Biochemist: How does the starting design sit? It is a 70-residue minibinder against an archaeal protein containing a PadR transcription regulator N-terminal domain.

Target: MKTEESFLTNLTKLYVLVALHKSPKYGYELMSDFLKITGKNLSAGQVYPLLNSMRKNGLVDVSAAYEGYRERKVYSLTDEGRKLRETVLGQLRDLLDYGGVCLE

Starting binder: DRFRISLRDLLRLAFEAWDIVDDLRERGLEGSEEEFERRLERYIRRASRSPRGREVLRRAARALAILKLQ

Predicted structure:
Amino acid sequence: MKTEESFLTNLTKLYVLVALHKSPKYGYELMSDFLKITGKNLSAGQVYPLLNSMRKNGLVDVSAAYEGYRERKVYSLTDEGRKLRETVLGQLRDLLDYGGVCLE
Amino acid sequence: DRFRISLRDLLRLAFEAWDIVDDLRERGLEGSEEEFERRLERYIRRASRSPRGREVLRRAARALAILKLQ
Repeated sequence: MKTEESFLTNLTKLYVLVALHKSPKYGYELMSDFLKITGKNLSAGQVYPLLNSMRKNGLVDVSAAYEGYRERKVYSLTDEGRKLRETVLGQLRDLLDYGGVCLE
Repeated sequence: DRFRISLRDLLRLAFEAWDIVDDLRERGLEGSEEEFERRLERYIRRASRSPRGREVLRRAARALAILKLQ
């Protein structure tokens, strides 16, 4: 609900929940996928602080992975992140249904 | 005879609406419903060529406005 947080109004957070639900991703993949989906740039200065906040709140896990010998961080949803995704999408679906639109 | 929207299209619409708000704020036109609606309608016409597809986007935009995208 609104008193618990503003998840429903944070579009970038919703995007991250949706993107990581499909698969774990590197930070750069989140940025490139965002461009493909929206036609807009999501900067490193926007995405990494958000990912760190989501990690601190228990919504996202971070692990190490390697591309060649270069170490990169891989992000994935926790169980709490998955639950939040379901809650937010459910609320959005209910509001769209009220307006006569089914979310596929 | 139900209207449907994909999550991808919903996200595109939502981020376009936010981009319009941000641009209007930069131009000192924050709160201009007329200018916001004009620009959003322009997007809707580009995003869908059919009257039915455009109605879907308009209804989705109203739902997002109720959420206030905050």

Structural biologist: A short binder strand pairs with the target's strand at Val101 to Leu103. The binder's first helix runs past target Leu11, Tyr15, Ile37 and Lys40, and its third covers target Leu92, Leu95 and Leu96. Every structure and binding outcome here is computed, not measured.

Biochemist: What does Ile5Tyr + Leu10Ile + Arg12Ile + Lys68Arg do to the binder?

Structural biologist: Ile5 touches target Val101 and Leu103, Arg12 hydrogen-bonds to the target backbone at Lys36 and Ile37, and Leu10 and Lys68 make only glancing contact. The variant is predicted to impair binding greatly. Tyr5 keeps the strand pairing but loses target Leu103, and Ile12 cannot make arginine's hydrogen bonds. These losses may outweigh Ile10's closer packing.

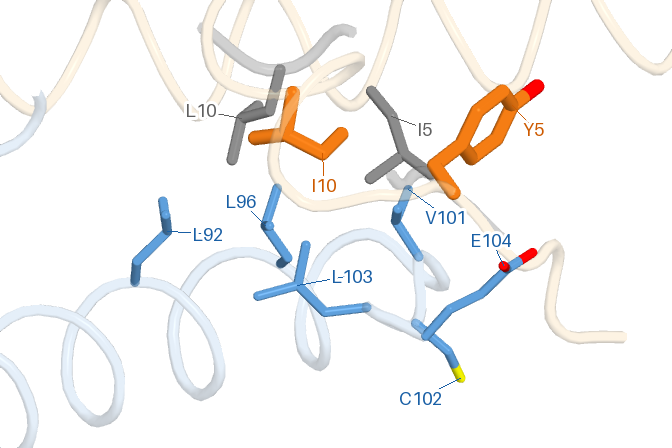
Ile5Tyr and Leu10Ile by target Leu92, Leu96 and Val101 to Glu104, with old side chains gray, new ones orange and target residues blue. These views use one predicted model apiece and draw its polar contacts as dashes; a bond that most other predictions lack is treated as absent in the text.

Biochemist: And Arg2Met + Phe3Tyr + Leu7Glu + Ala63Arg?

Structural biologist: Arg2 has no steady partner. Phe3 rests on target Val101, Leu7 on target Val18, Leu89 and Leu103, and Ala63 on target Leu95 and Leu96. Together the mutations are predicted to impair binding. Glu7 gains a salt bridge to target Arg85 but loses Leu89, and putting a charge in this hydrophobic patch is probably costly.

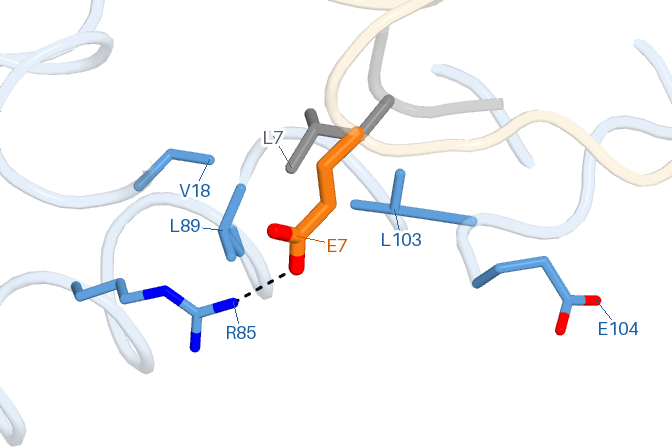
Leu7Glu among target Val18, Arg85, Leu89 and Leu103.

Biochemist: What about Glu37Asp + Lys68Leu?

Structural biologist: Binder Glu37 has no lasting contact, and Lys68 brushes target Thr9. Predicted binding is essentially unchanged. Leu68 meets target Phe7, Asn10 and Leu11, but contacts lost by binder Leu7 and Arg12 may offset that.

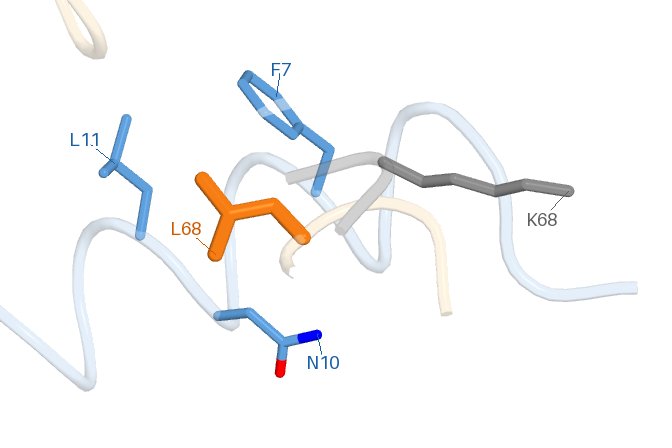
Lys68Leu beside target Phe7, Asn10 and Leu11.

Biochemist: How does Arg4Glu + Arg12His + Glu16Pro + Asp19Ser fare?

Structural biologist: Arg4 lies against target Glu104, Arg12 bonds to the target backbone, and Glu16 and Asp19 form salt bridges with target Lys40. This is predicted to impair binding severely, leaving no reliable pose. Both acidic partners of that lysine are gone, and proline may distort the helix.

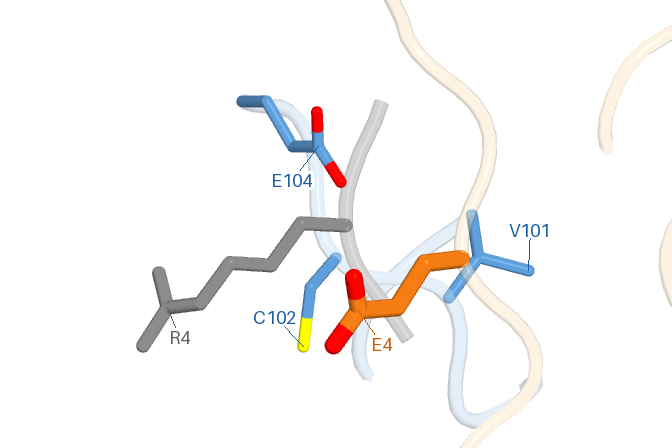
Arg4Glu near target Val101, Cys102 and Glu104.

Biochemist: Suppose the mutations are Glu16Arg + Gln70Ser.

Structural biologist: Glu16 pairs with target Lys40, while Gln70 grazes target Leu8 and Thr9. Binding is predicted to stay about level. Neither new residue holds a contact, so the Glu16 salt bridge seems dispensable, perhaps because binder Asp19 remains.

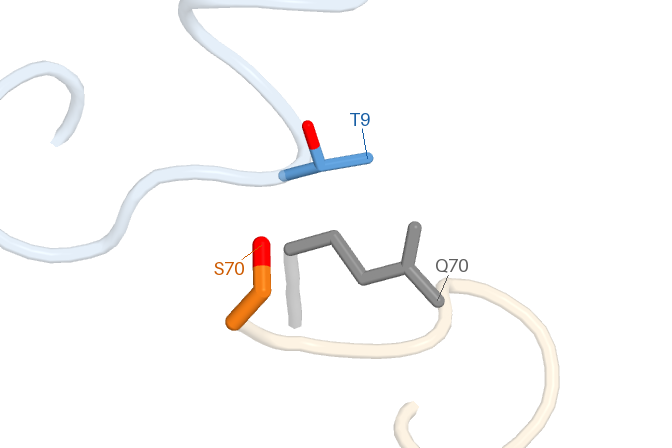
Gln70Ser near target Thr9.

Biochemist: What happens with Arg12Phe + Leu69Tyr?

Structural biologist: Arg12 bonds to the backbone of target Lys36 and Ile37, and Leu69 has no regular partner. The pair is predicted to impair binding. Tyr69 finds no contact, while Phe12 leans on target Thr38, probably a poor exchange for hydrogen bonds.

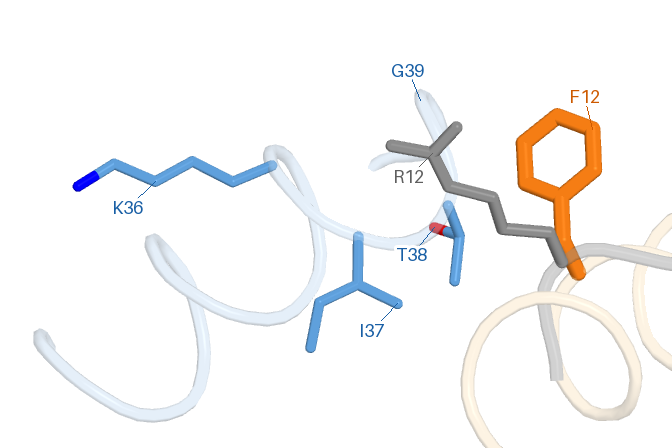
Arg12Phe beside target Lys36, Ile37 and Thr38.

Biochemist: And Phe3Leu + Arg8Trp + Phe15Ile + Leu69Lys?

Structural biologist: Phe3 touches target Val101, Arg8 bonds to target Lys36's backbone, and Leu69 is free of the target. Phe15 nestles among target Leu11, Thr12, Tyr15, Phe34 and Thr38. The variant is predicted to impair binding sharply, and its placement is uncertain. Isoleucine may underfill Phe15's pocket, though the other mutations could contribute.

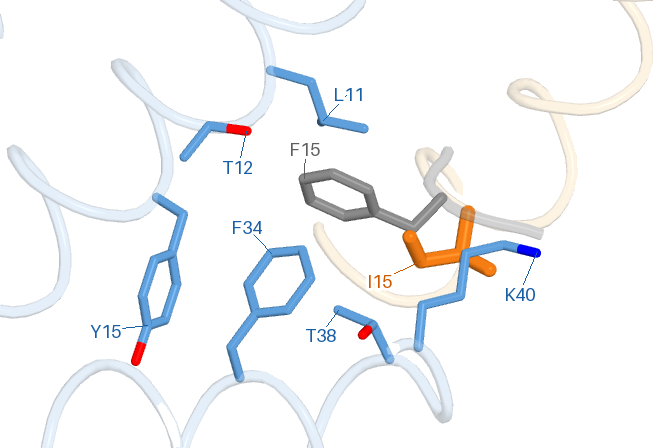
Phe15Ile among target Leu11, Thr12, Tyr15, Phe34 and Thr38.

Biochemist: What of Phe3Ile + Ala14Ile + Ile66Trp + Leu69Asn?

Structural biologist: Phe3, Ala14 and Ile66 touch target Val101, Leu11 and Leu95, respectively, and Leu69 has no steady contact. These mutations are predicted to impair binding. Ile3 loses target Val101, and bulky Trp66 trades target Leu95 for Tyr98. Either shift could loosen the fit.

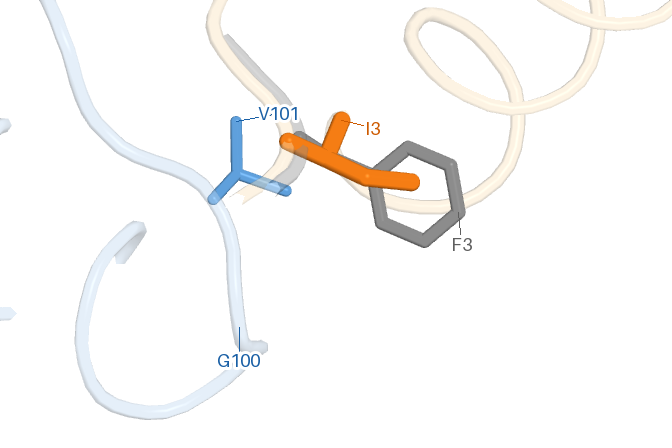
Phe3Ile beside target Gly100 and Val101.

Biochemist: How about Ala60Gln + Ile66Pro?

Structural biologist: Ala60 skims target Leu96, and Ile66 sits on target Leu95. The combination is predicted to impair binding heavily, with no trustworthy pose. Proline lacks the backbone hydrogen a helix needs and may disrupt this one.

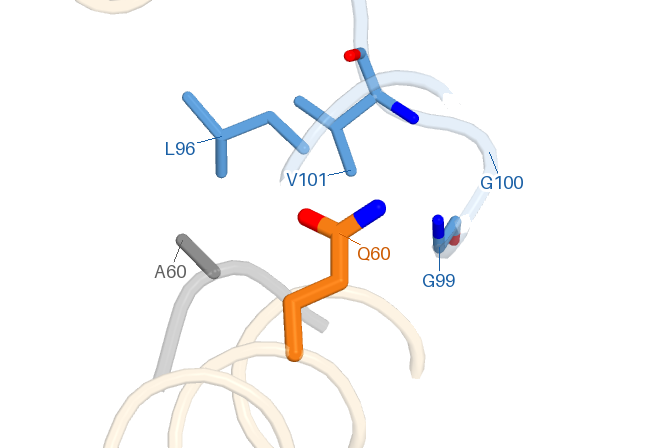
Ala60Gln near target Leu96, Gly99 and Val101.

Biochemist: What does Phe3Ile + Gln70Leu give?

Structural biologist: Phe3 lies on target Val101, and Gln70 just reaches target Leu8 and Thr9. This is predicted to impair binding. Ile3 keeps both packing and strand pairing here, and Leu70 grazes target Phe7, so the contacts offer little explanation.

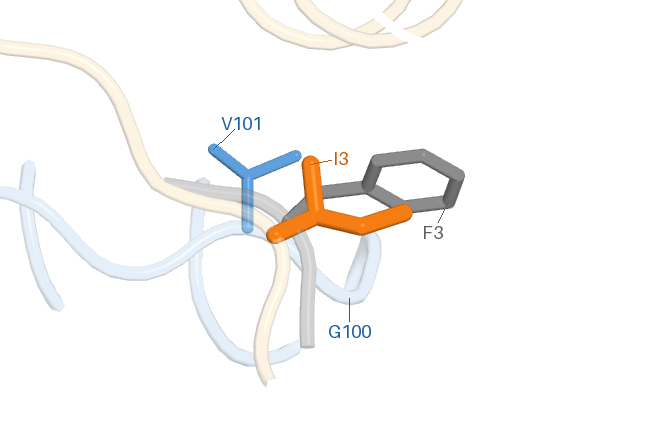
Phe3Ile next to target Gly100 and Val101.

Biochemist: And Ile5Tyr + Asp19Trp?

Structural biologist: Ile5 fits against target Val101 and Leu103, and Asp19 pairs with target Lys40. The variant is predicted to impair binding drastically, and no dependable pose emerges. Tyrosine may be too large for the site, and tryptophan cannot form the salt bridge.

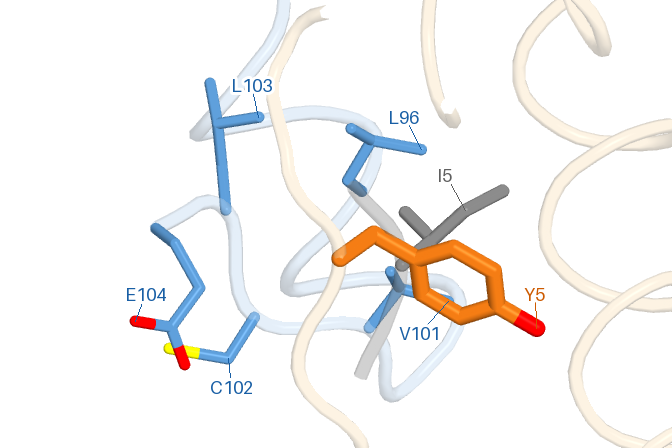
Ile5Tyr by target Leu96 and Val101 to Glu104.

Biochemist: What follows from Phe3Tyr + Ile5Phe + Leu10Met + Ala60Glu?

Structural biologist: Phe3 and Ile5 pair with the target's strand, while Leu10 and Ala60 lightly touch target Leu96. The set is predicted to impair binding greatly, with the pose unresolved. Every aromatic at binder position 5 accompanies a large loss, suggesting a poor fit, although none is tested alone.

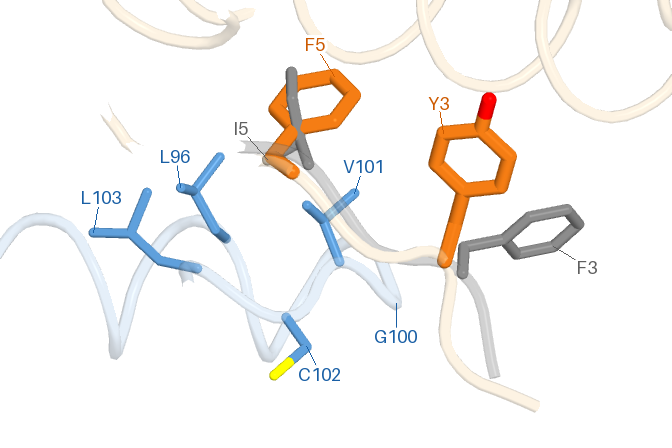
Ile5Phe and Phe3Tyr by target Leu96 and Gly100 to Leu103.

Biochemist: What about Arg2Met + Phe3Tyr + Ile44Val + Val56Ala?

Structural biologist: Arg2 and Ile44 have no steady target contact, Phe3 rests on target Val101, and Val56 brushes it. This variant is predicted to improve binding and becomes the parent sequence. Tyr3 keeps phenylalanine's contacts, while binder Leu10 settles onto target Leu103 and binder Leu11 onto target Val18. That extra packing may help, but no single mutation can be credited.

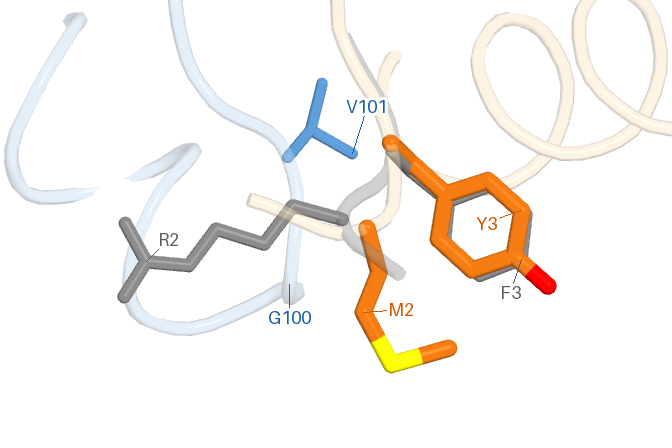
Phe3Tyr and Arg2Met beside target Gly100 and Val101.

Biochemist: On that parent, what does Arg8Gln + Arg59Ile do?

Structural biologist: Arg8 touches target Ile37, and Arg59 bonds to target Gly99's backbone and touches Val101. Predicted binding hardly moves. Gln8 keeps its partner, and Ile59 lies against both of the arginine's, so packing may substitute for the hydrogen bond.

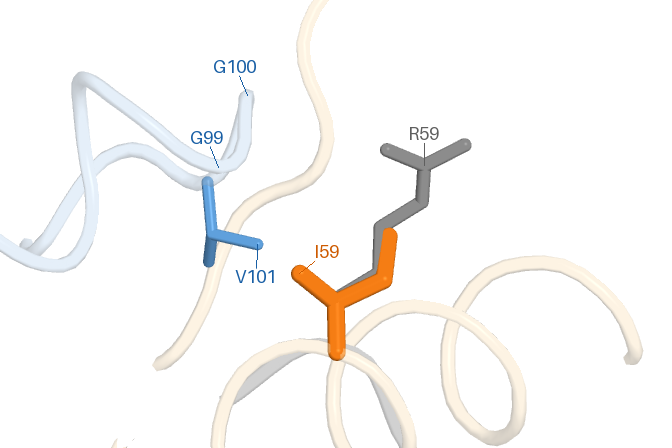
Arg59Ile by target Gly99, Gly100 and Val101.

Biochemist: And Leu10Pro + Phe15Tyr?

Structural biologist: Leu10 now contacts target Leu92, Leu96 and Leu103, and Phe15 fills the pocket by target Tyr15 and Phe34. The pair is predicted to impair binding severely, without a credible pose. Proline may break the first helix, which leaves tyrosine's own effect unclear.

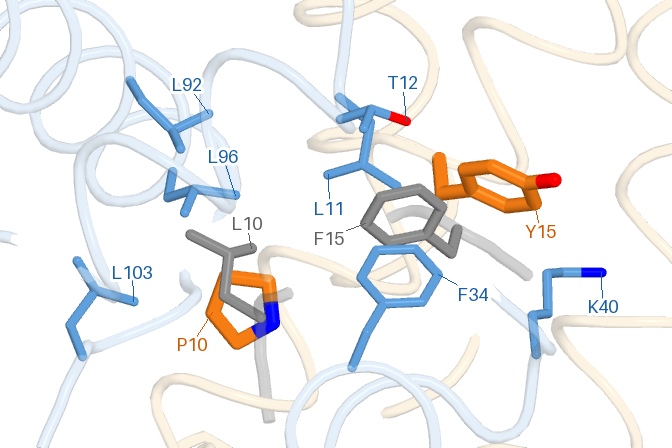
Phe15Tyr and Leu10Pro with target Leu11, Phe34, Leu92, Leu96 and Leu103.

Biochemist: How does Ala60Ile + Ala63Glu fare?

Structural biologist: Ala60 grazes target Leu96 and Val101, and Ala63 touches target Leu95. The mutations are predicted to impair binding. Ile60 packs more closely and Glu63 keeps its contact, but binder Leu67 loses target Leu8 and Leu95. Added bulk may displace the helix, or the acid may suit this hydrophobic surface poorly.

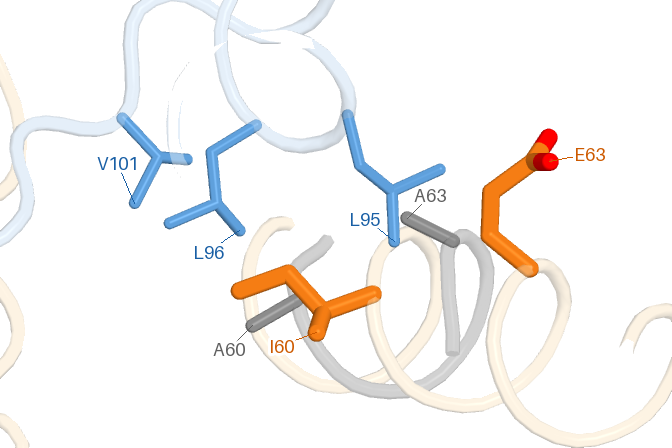
Ala60Ile and Ala63Glu against target Leu95, Leu96 and Val101.

Biochemist: What about Asp1Gln + Ala63Arg?

Structural biologist: Asp1 has no stable partner, and Ala63 sits on target Leu95. This variant is predicted to improve binding and becomes the parent sequence. Gln1 stays free, while Arg63 hydrogen-bonds to target Leu95's backbone and lies along Tyr98 and Gly99. Its long chain and polar tip plausibly help, although it is not tested alone. It also appears in the losing Leu7Glu variant with Arg2Met and Phe3Tyr, which casts further suspicion on Glu7.

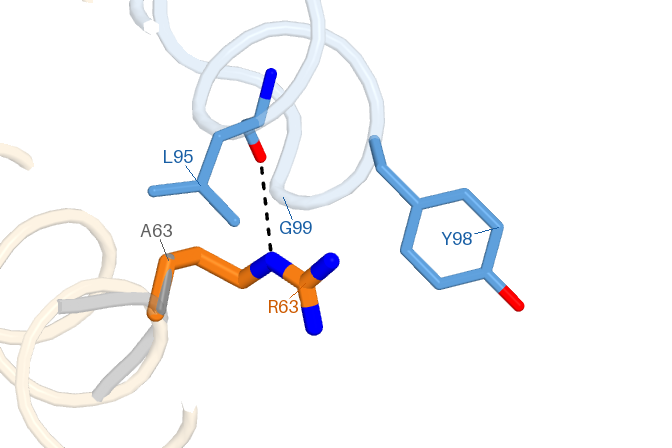
Ala63Arg beside target Leu95, Tyr98 and Gly99.

Biochemist: Which design is best overall?

Structural biologist: That one, carrying Asp1Gln + Arg2Met + Phe3Tyr + Ile44Val + Val56Ala + Ala63Arg. It has a confidently modelled interface and is predicted to bind better than the start.

Final binder: QMYRISLRDLLRLAFEAWDIVDDLRERGLEGSEEEFERRLERYVRRASRSPRGREALRRAARRLAILKLQ

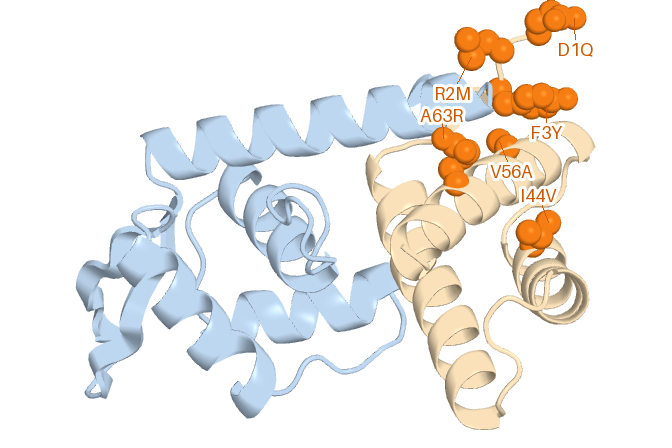
The final complex, with the target pale blue, the binder pale orange and side chains that differ from the start as orange spheres.

Biochemist: So what does this target want from a binder?

Structural biologist: The predictions favor a strand paired with target Gly100 to Glu104, with an aromatic at binder position 3 and a compact isoleucine at 5. They favor hydrophobic packing from binder Leu7 and Leu10 around target Leu103, and from binder Phe15 by target Tyr15 and Phe34. Binder arginines at 12 and 63 reach the backbone of target Ile37 and Leu95, and an acid at 19 meets target Lys40. Binder positions 8, 16 and 59 seem more forgiving.

The predictions disfavor helix prolines, aromatics at binder position 5, acids at 7 or 63, and replacing the small Ala60, though each inference rests on mutations made in combination.